# Side-chain swaps in a minibinder against a DUF86 domain-containing protein

The target was a DUF86 domain-containing protein from an Acidobacteriota bacterium.

Target sequence: MMVDTRIFAKRLGALEDYLQRLRSLGEASEADYLADPTIHDLAARYLHLAMEATIDIANHWISDARLRTPDTYRDSFTSLEEAGELEPDLARRLREWAGFRNVLVHDYLTIDHEIAYRAIRDDLDVLDAFRLWALGKLDPDEA

Starting binder: MSEEQKELLRYIEEQRKELERLLKESGNPRDIEGLRFKMEILERIAKSNNLEEAKKIAEDFIEDMRIDIERLLRRRRRR

The predicted pose of the binder on its target:
């Protein structure tokens, strides 16, 4: 069992919750999403939380498996790829997603809601694949 | 597999069946997918060598899920 399995498991469960909420909020048309602050503000919060959980899960495994310590959040997914943990295409998309995190909140608390909507519609499948990878780290045969 | 480990796995399976049955009345397949994923987390942890921690995690997760489902069912009953 990995160190702090409880924390890893809670983060993974939370990631699932955030993704479900994001998919529900993304069911709105783009016009309705952009026009309704109750939708886009909540979606931006869950998108940020999903990003944080993904990065936290990645770094938890990197530390537990004693992989190369990353310099940046983008580098976390490179470290996983170098170790053979992530397939190259998934790692590339996760690095793009980490860079998107900086764009999403960079502008002094101003959220670009068009970019957020696109992430919800186009990029959640990337986080779903990461979620399934993370589930695999809980296999009991890793002793 | 220890007898305590088998008992924990049976408890998890029984809770999954009960909660899935309740959720089938929700009409939202995302709720069932989410439940199944969280139960998979618990099953993998229950097979680990740290049974005390596995029990605590399972109890916490199942209680949280039950509360969420009960809230959902209350809303449906009032509709």
């Amino acid at each position: 069992m990995m160190v702090d399995t409880r924390i890893f498991a809670k983060r993974l469960g939370a990631l699932e919750d955030y993704l479900q909420r994001l998919r529900s909020l993304g069911e709105a048309s783009e016009a309705d999403y952009l026009a309704d602050p109750t939708i886009h503000d909540l979606a931006a919060r869950y998108l940020h939380l999903a990003m944080e959980a993904t990065i936290d899960i990645a770094n938890h495994w990197i530390s537990d498996a004693r992989l190369r310590t990353p310099d940046t959040y983008r580098d976390s997914f490179t470290s996983l790829e170098e170790a053979g943990e992530l397939e190259p295409d998934l790692a590339r998309r996760l690095r793009e997603w980490a860079g998107f995190r900086n764009v999403l909140v960079h502008d002094y608390l101003t959220i670009d809601h068009e970019i957020a909507y696109r992430a919800i519609r186009d990029d959640l499948d990337v986080l779903d694949a990461f979620r399934l990878w993370a589930l695999g780290k809980l296999d009991p045969d890793e002793a | 597999m220890s007898e305590e480990q088998k008992e924990l796995l049976r408890y998890i399976e029984e809770q999954r069946k009960e909660l899935e049955r309740l959720l089938k009345e929700s009409g939202n397949p995302r709720d069932i997918e989410g439940l199944r994923f969280k139960m998979e987390i618990l099953e993998r942890i229950a097979k680990s060598n740290n049974l005390e921690e596995a029990k605590k995690i399972a109890e916490d997760f199942i209680e949280d899920m039950r509360i969420d489902i009960e809230r959902l069912l209350r809303r449906r009953r009032r509709r």

All structures and outcomes below are model predictions, untested by experiment.

## The contact faces of helices 2 and 3

Trial 1 scored arginine in place of Phe37, isoleucine in place of Lys38 and valine in place of Arg44, all on binder helix 2. The predicted verdict was a large loss against the starting design, the initial reference. Phe37 had rested against the target's Leu12, Glu16, Arg131 and Leu135, while Lys38 and Arg44 had formed salt bridges with its Asp17 and Asp139. The variant could not be placed reliably, perhaps because it gave up both nonpolar contact and charge pairing.

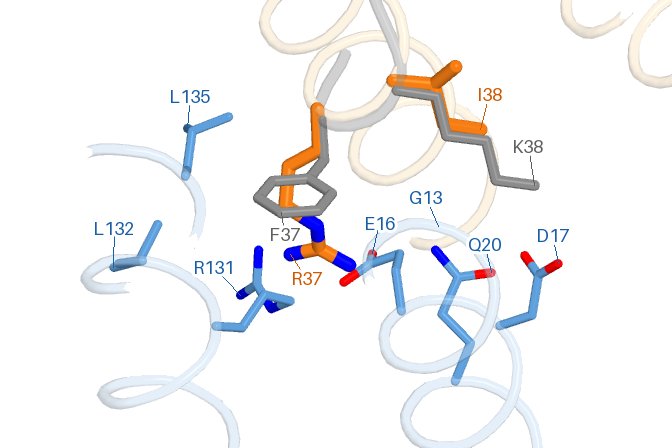
Arginine in place of Phe37 and isoleucine in place of Lys38, overlaid on the earlier pose near target Asp17 and Leu135, with old side chains gray, new ones orange and target residues blue. Here and below, any dashes link polar atoms that lie close in one sampled model; the description keeps to bonds found in a majority of the models.

In trial 2, valine in place of Glu33 with phenylalanine in place of Ile57 was a large predicted loss for binding. Glu33 had only grazed the target's Glu16 and Gln20, whereas Ile57, on helix 3, had lain against its Thr5 and Arg6. A ring may have been too bulky there, but no dependable complex emerged to show it.

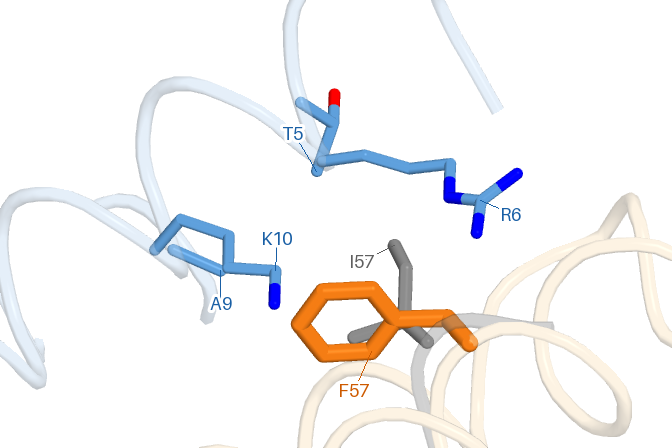
Phenylalanine in place of Ile57, with target Thr5, Arg6, Ala9 and Lys10.

The computed binding call for trial 3, isoleucine in place of Lys47, methionine in place of Ile57 and leucine in place of Phe61, was a large loss. Lys47 had touched the target's Pro140, and Phe61 its Ala9 and Lys10. The binder's position became uncertain although both helix 3 swaps stayed hydrophobic, hinting that shape mattered as well.

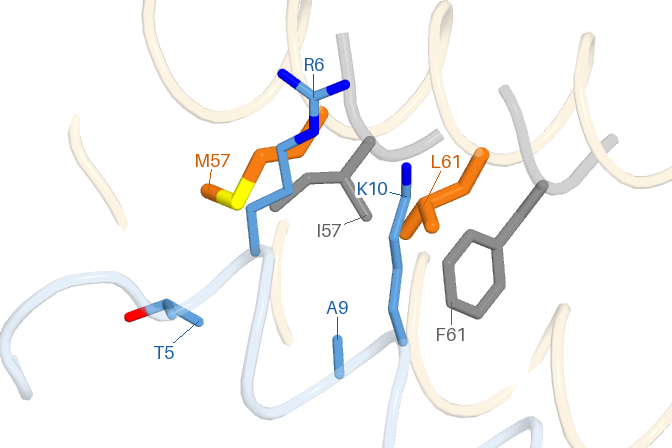
Methionine in place of Ile57 and leucine in place of Phe61, with target Thr5, Arg6, Ala9 and Lys10.

## Along helix 2

In trial 4, tyrosine in place of Arg30 with glycine in place of Ser48 produced tighter predicted binding than the reference, and both were carried forward. Arg30 had made a backbone hydrogen bond with the target's Gln20 and a salt bridge with Glu27, but had also sat near the like-charged Arg23. Tyr30 made no consistent contact, and Gly48 merely brushed the target's Pro140, whereas Ser48 had met Met1. New contacts did not explain the gain, though relief of repulsion may have contributed.

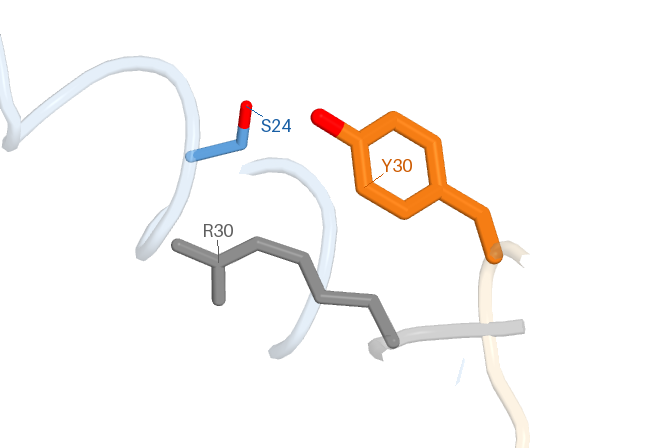
Tyrosine in place of Arg30 near target Ser24, with the old binder overlaid on the new pose.

Trial 5 scored methionine in place of Glu33 and aspartate in place of Phe37. The modelled verdict was a heavy loss, with no trustworthy docked arrangement. Glu33 had been marginal, but aspartate plausibly suited the ring's site poorly, bringing a negative charge to the target's Leu12, Leu135 and Glu16.

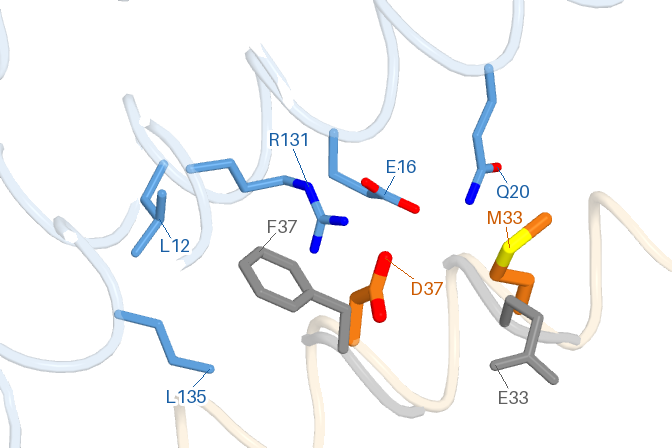
Aspartate in place of Phe37 and methionine in place of Glu33, overlaid on the earlier pose near target Leu12, Gln20 and Leu135.

In trial 6, arginine in place of Lys38, asparagine in place of Arg44 and serine in place of Glu53 were a large predicted loss for binding. Lys38 had paired with the target's Asp17, and Glu53 had hardly reached its Thr5 and Arg6. Arg44 had stretched along the target's Leu135 and Leu138, hydrogen-bonding to the Leu135 backbone. Asparagine may have been too short for that role, although the variant's placement was too uncertain to tell.

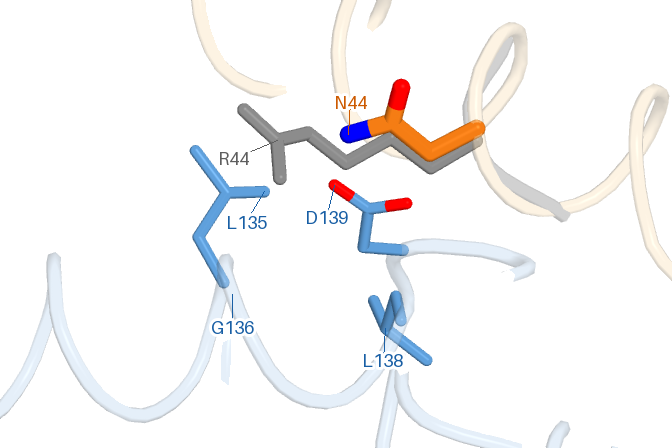
Asparagine in place of Arg44, overlaid on the earlier pose near target Leu135, Leu138 and Asp139.

## The connecting loop and the interface margins

The computed call for trial 7, proline in place of Asn50, arginine in place of Lys55 and glutamate in place of Asp60, was a gain, and all three entered the reference. Pro50 kept the loop's contact with the target's Met1, and position 55 stayed clear of the target. Asp60 had paired with the target's Lys10, and the longer Glu60 bridged to Arg6 as well, a possible but unisolated source of the gain. Binder Asn49 acquired a hydrogen bond to target Thr5, while Ile45 lost touch with target Leu138, and Ile57 with Thr5.

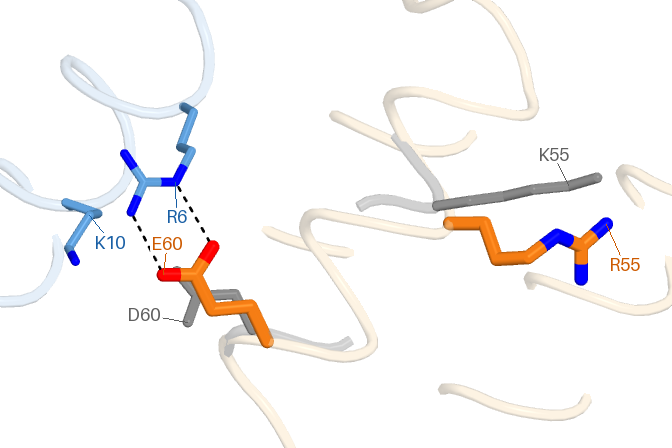
Glutamate in place of Asp60 and arginine in place of Lys55, with target Arg6 and Lys10.

In trial 8, leucine in place of Glu33 produced looser predicted binding than the reference. Like glutamate, leucine only skimmed the target's Glu16 and Gln20, so it probably found little nonpolar surface to cover. Binder Tyr30 gained contact with target Ser24, but Ile41 parted from target Leu138.

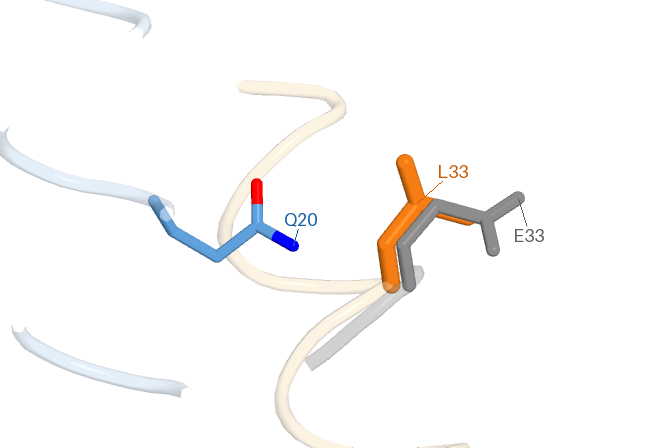
Leucine in place of Glu33, with target Gln20.

Trial 9 scored glutamine in place of Asn49. The predicted verdict was neutral, and the reference stood. Glutamine kept the hydrogen bond to the target's Thr5 and leaned on that residue instead of Met1. Binder Ile45 and Ile57 recovered their lost contacts, but Arg44 gave up its bond to the target's Leu135 backbone, so the changes may have cancelled.

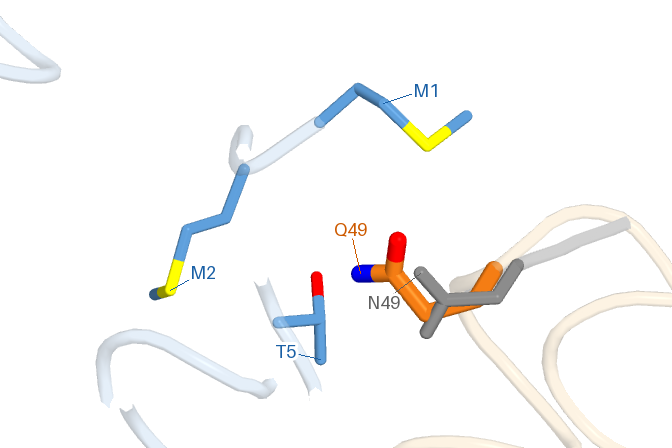
Glutamine in place of Asn49, with target Met1, Met2 and Thr5.

## Around the aromatic contacts

In trial 10, arginine in place of Tyr30, lysine in place of Gly34 and arginine in place of Phe37 were a large predicted loss for binding. Tyr30 had by then hydrogen-bonded to the target's Glu27, and Gly34 had just reached its Glu16. No reliable complex formed in the model. Removing the ring from the target's leucines and adding positive charges near its Arg23 and Arg131 could both have hurt.

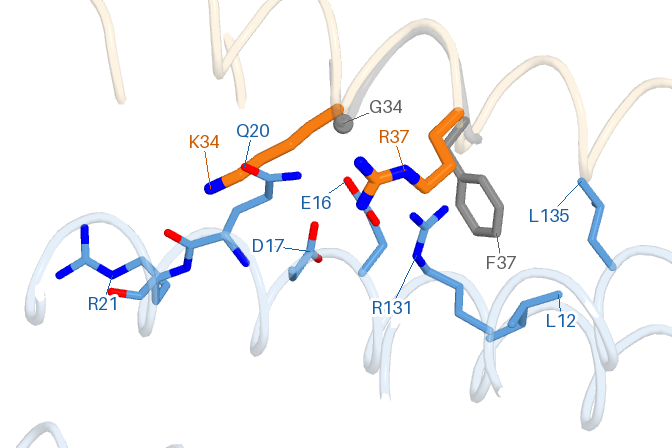
Arginine in place of Phe37 and lysine in place of Gly34, overlaid on the earlier pose near target Glu16, Asp17, Arg131 and Leu135.

The modelled call for trial 11, tyrosine in place of both Phe37 and Phe61, was a large loss. The binder's pose became uncertain although only hydroxyl groups had been added. At least one site, beside the target's Leu12 and Leu135 or its Ala9 and Lys10, may have lacked room or a hydrogen-bond partner.

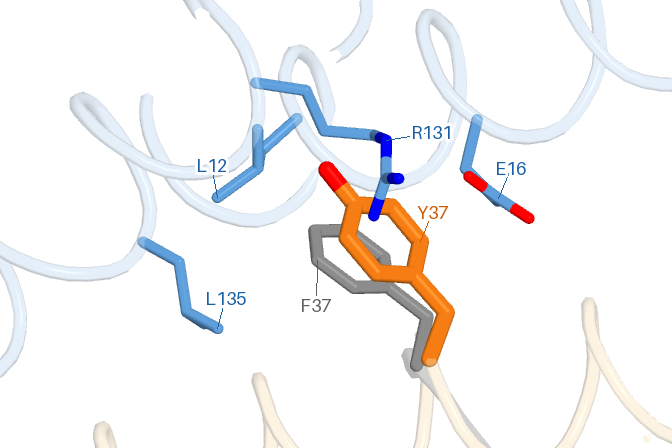
Tyrosine in place of Phe37, overlaid on the earlier pose near target Leu12, Glu16, Arg131 and Leu135.

## The loop and the neighbouring helix

In trial 12, arginine in place of Lys47 with glutamine in place of Asn49 produced tighter predicted binding, and the pair joined the reference. Position 47 traded a glancing contact with the target's Pro140 for one with Asp139. Gln49 now hydrogen-bonded to the backbones of the target's Met2 and Leu138 as well as to Thr5. Binder Ile45 and Ile57 regained their contacts, while Arg44 lost its backbone bond and salt bridge. Because glutamine alone had been neutral, the gain apparently required Arg47, which may have helped to position the loop.

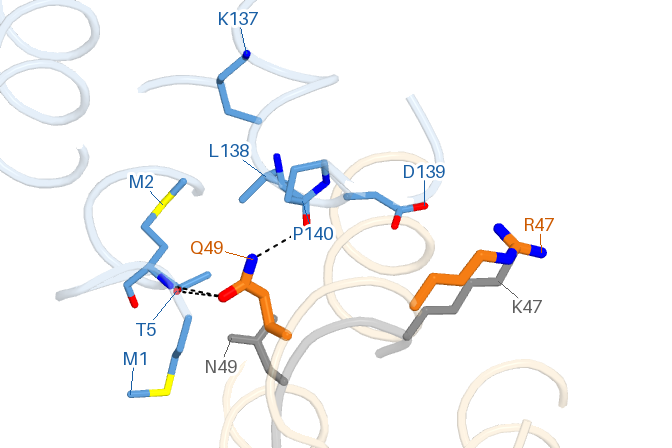
Glutamine in place of Asn49 and arginine in place of Lys47, with target Met2, Thr5, Leu138 and Asp139.

Trial 13 scored valine in place of Gly34. The computed verdict was a gain, and valine was retained. Glycine had scarcely reached the target's Glu16 and Asp17, whereas valine settled against both and against Gln20, probably filling a gap. Binder Tyr30 also came to lie against the target's Arg23 and Glu27, hydrogen-bonding to the latter.

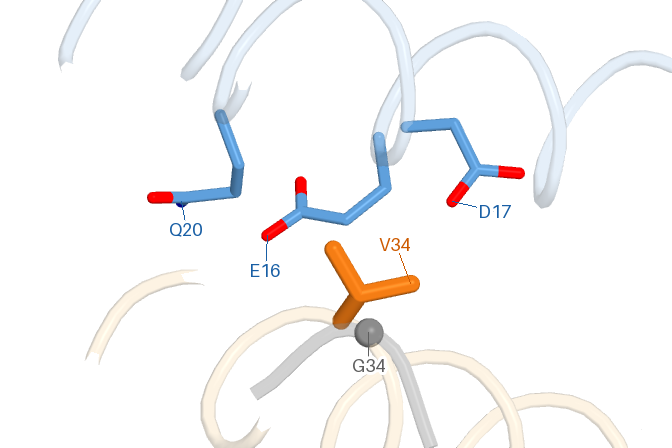
Valine in place of Gly34, with target Glu16, Asp17 and Gln20.

## The flanks of the helical face

In trial 14, phenylalanine in place of Tyr30, leucine in place of Ile45 and phenylalanine in place of Glu53 were a large predicted loss for binding. Phe30 kept the ring's contacts but could not hydrogen-bond to the target's Glu27. Leu45 held the target's Leu138 but let go of Thr5, which Phe53 now met. Binder Gln49 lost its bonds to target Met2 and Thr5, and Ile41 left target Leu135. The added nonpolar contact apparently failed to compensate.

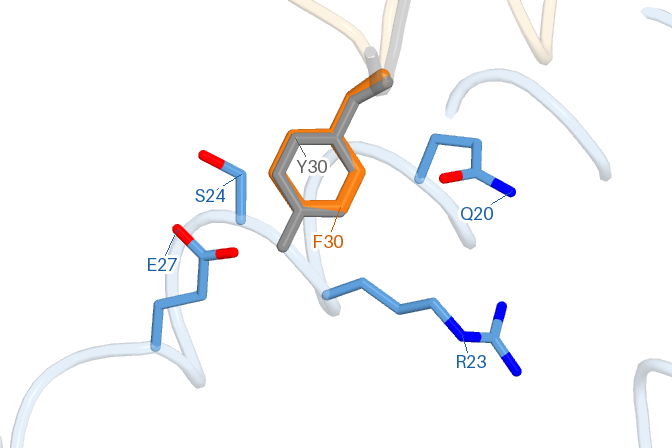
Phenylalanine in place of Tyr30, with target Gln20, Arg23, Ser24 and Glu27.

The predicted call for trial 15, phenylalanine in place of Arg44 and tryptophan in place of Glu60, was a heavy loss, and the binder could not be docked with confidence. Arg44 had lain along the target's Leu135, Leu138 and Asp139, and Glu60 had paired with its Arg6 and Lys10. Rigid, uncharged rings were probably poor substitutes for flexible, charged side chains.

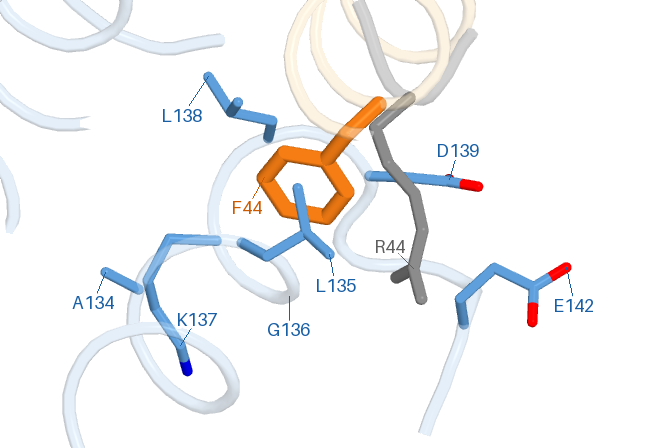
Phenylalanine in place of Arg44, overlaid on the earlier pose near target Leu135, Leu138 and Asp139.

In trial 16, histidine in place of Ile45 with leucine in place of Glu60 produced far looser predicted binding than the reference, with no dependable pose. Histidine brought a polar ring to where isoleucine had met the target's Thr5 and Leu138, and leucine could form no salt bridges. Either might have been responsible.

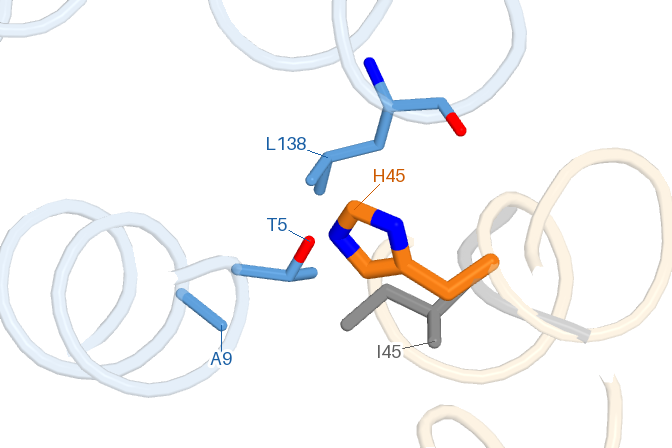
Histidine in place of Ile45, overlaid on the earlier pose near target Thr5, Ala9 and Leu138.

## The assembled interface

The best design came from trial 13, carrying Tyr30, Val34, Arg47, Gly48, Gln49, Pro50, Arg55 and Glu60. It was predicted to bind far better than the starting design, with a confidently modelled interface.

Final binder: MSEEQKELLRYIEEQRKELERLLKESGNPYDIEVLRFKMEILERIARGQPLEEARKIAEEFIEDMRIDIERLLRRRRRR

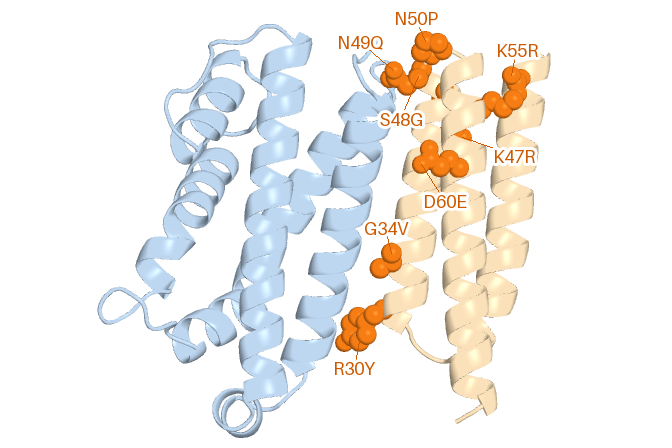
The final complex, with the target pale blue, the binder pale orange and side chains that differ from the start as orange spheres.

The predictions favored a nonpolar centre, with binder Phe37, Ile41 and Ile45 covering the target's Leu12, Leu135 and Leu138, flanked by a long Arg44. On helix 3, they favored Ile57 and Phe61 against the target's Thr5, Arg6, Ala9 and Lys10, with an acidic Glu60 reaching the two basic residues. At one end, they favored a compact Val34 and a Tyr30 able to hydrogen-bond to target Glu27. At the other, they favored Gln49, accompanied by Arg47, linking the target's Met2, Thr5 and Leu138.

The predictions argued against leucine at binder position 33. They also disfavored charged or hydroxyl-bearing replacements for Phe37, short or aromatic ones for Arg44, uncharged ones for Glu60, and reshaping of Ile45, Ile57 or Phe61, although these were tried only in combination with other swaps.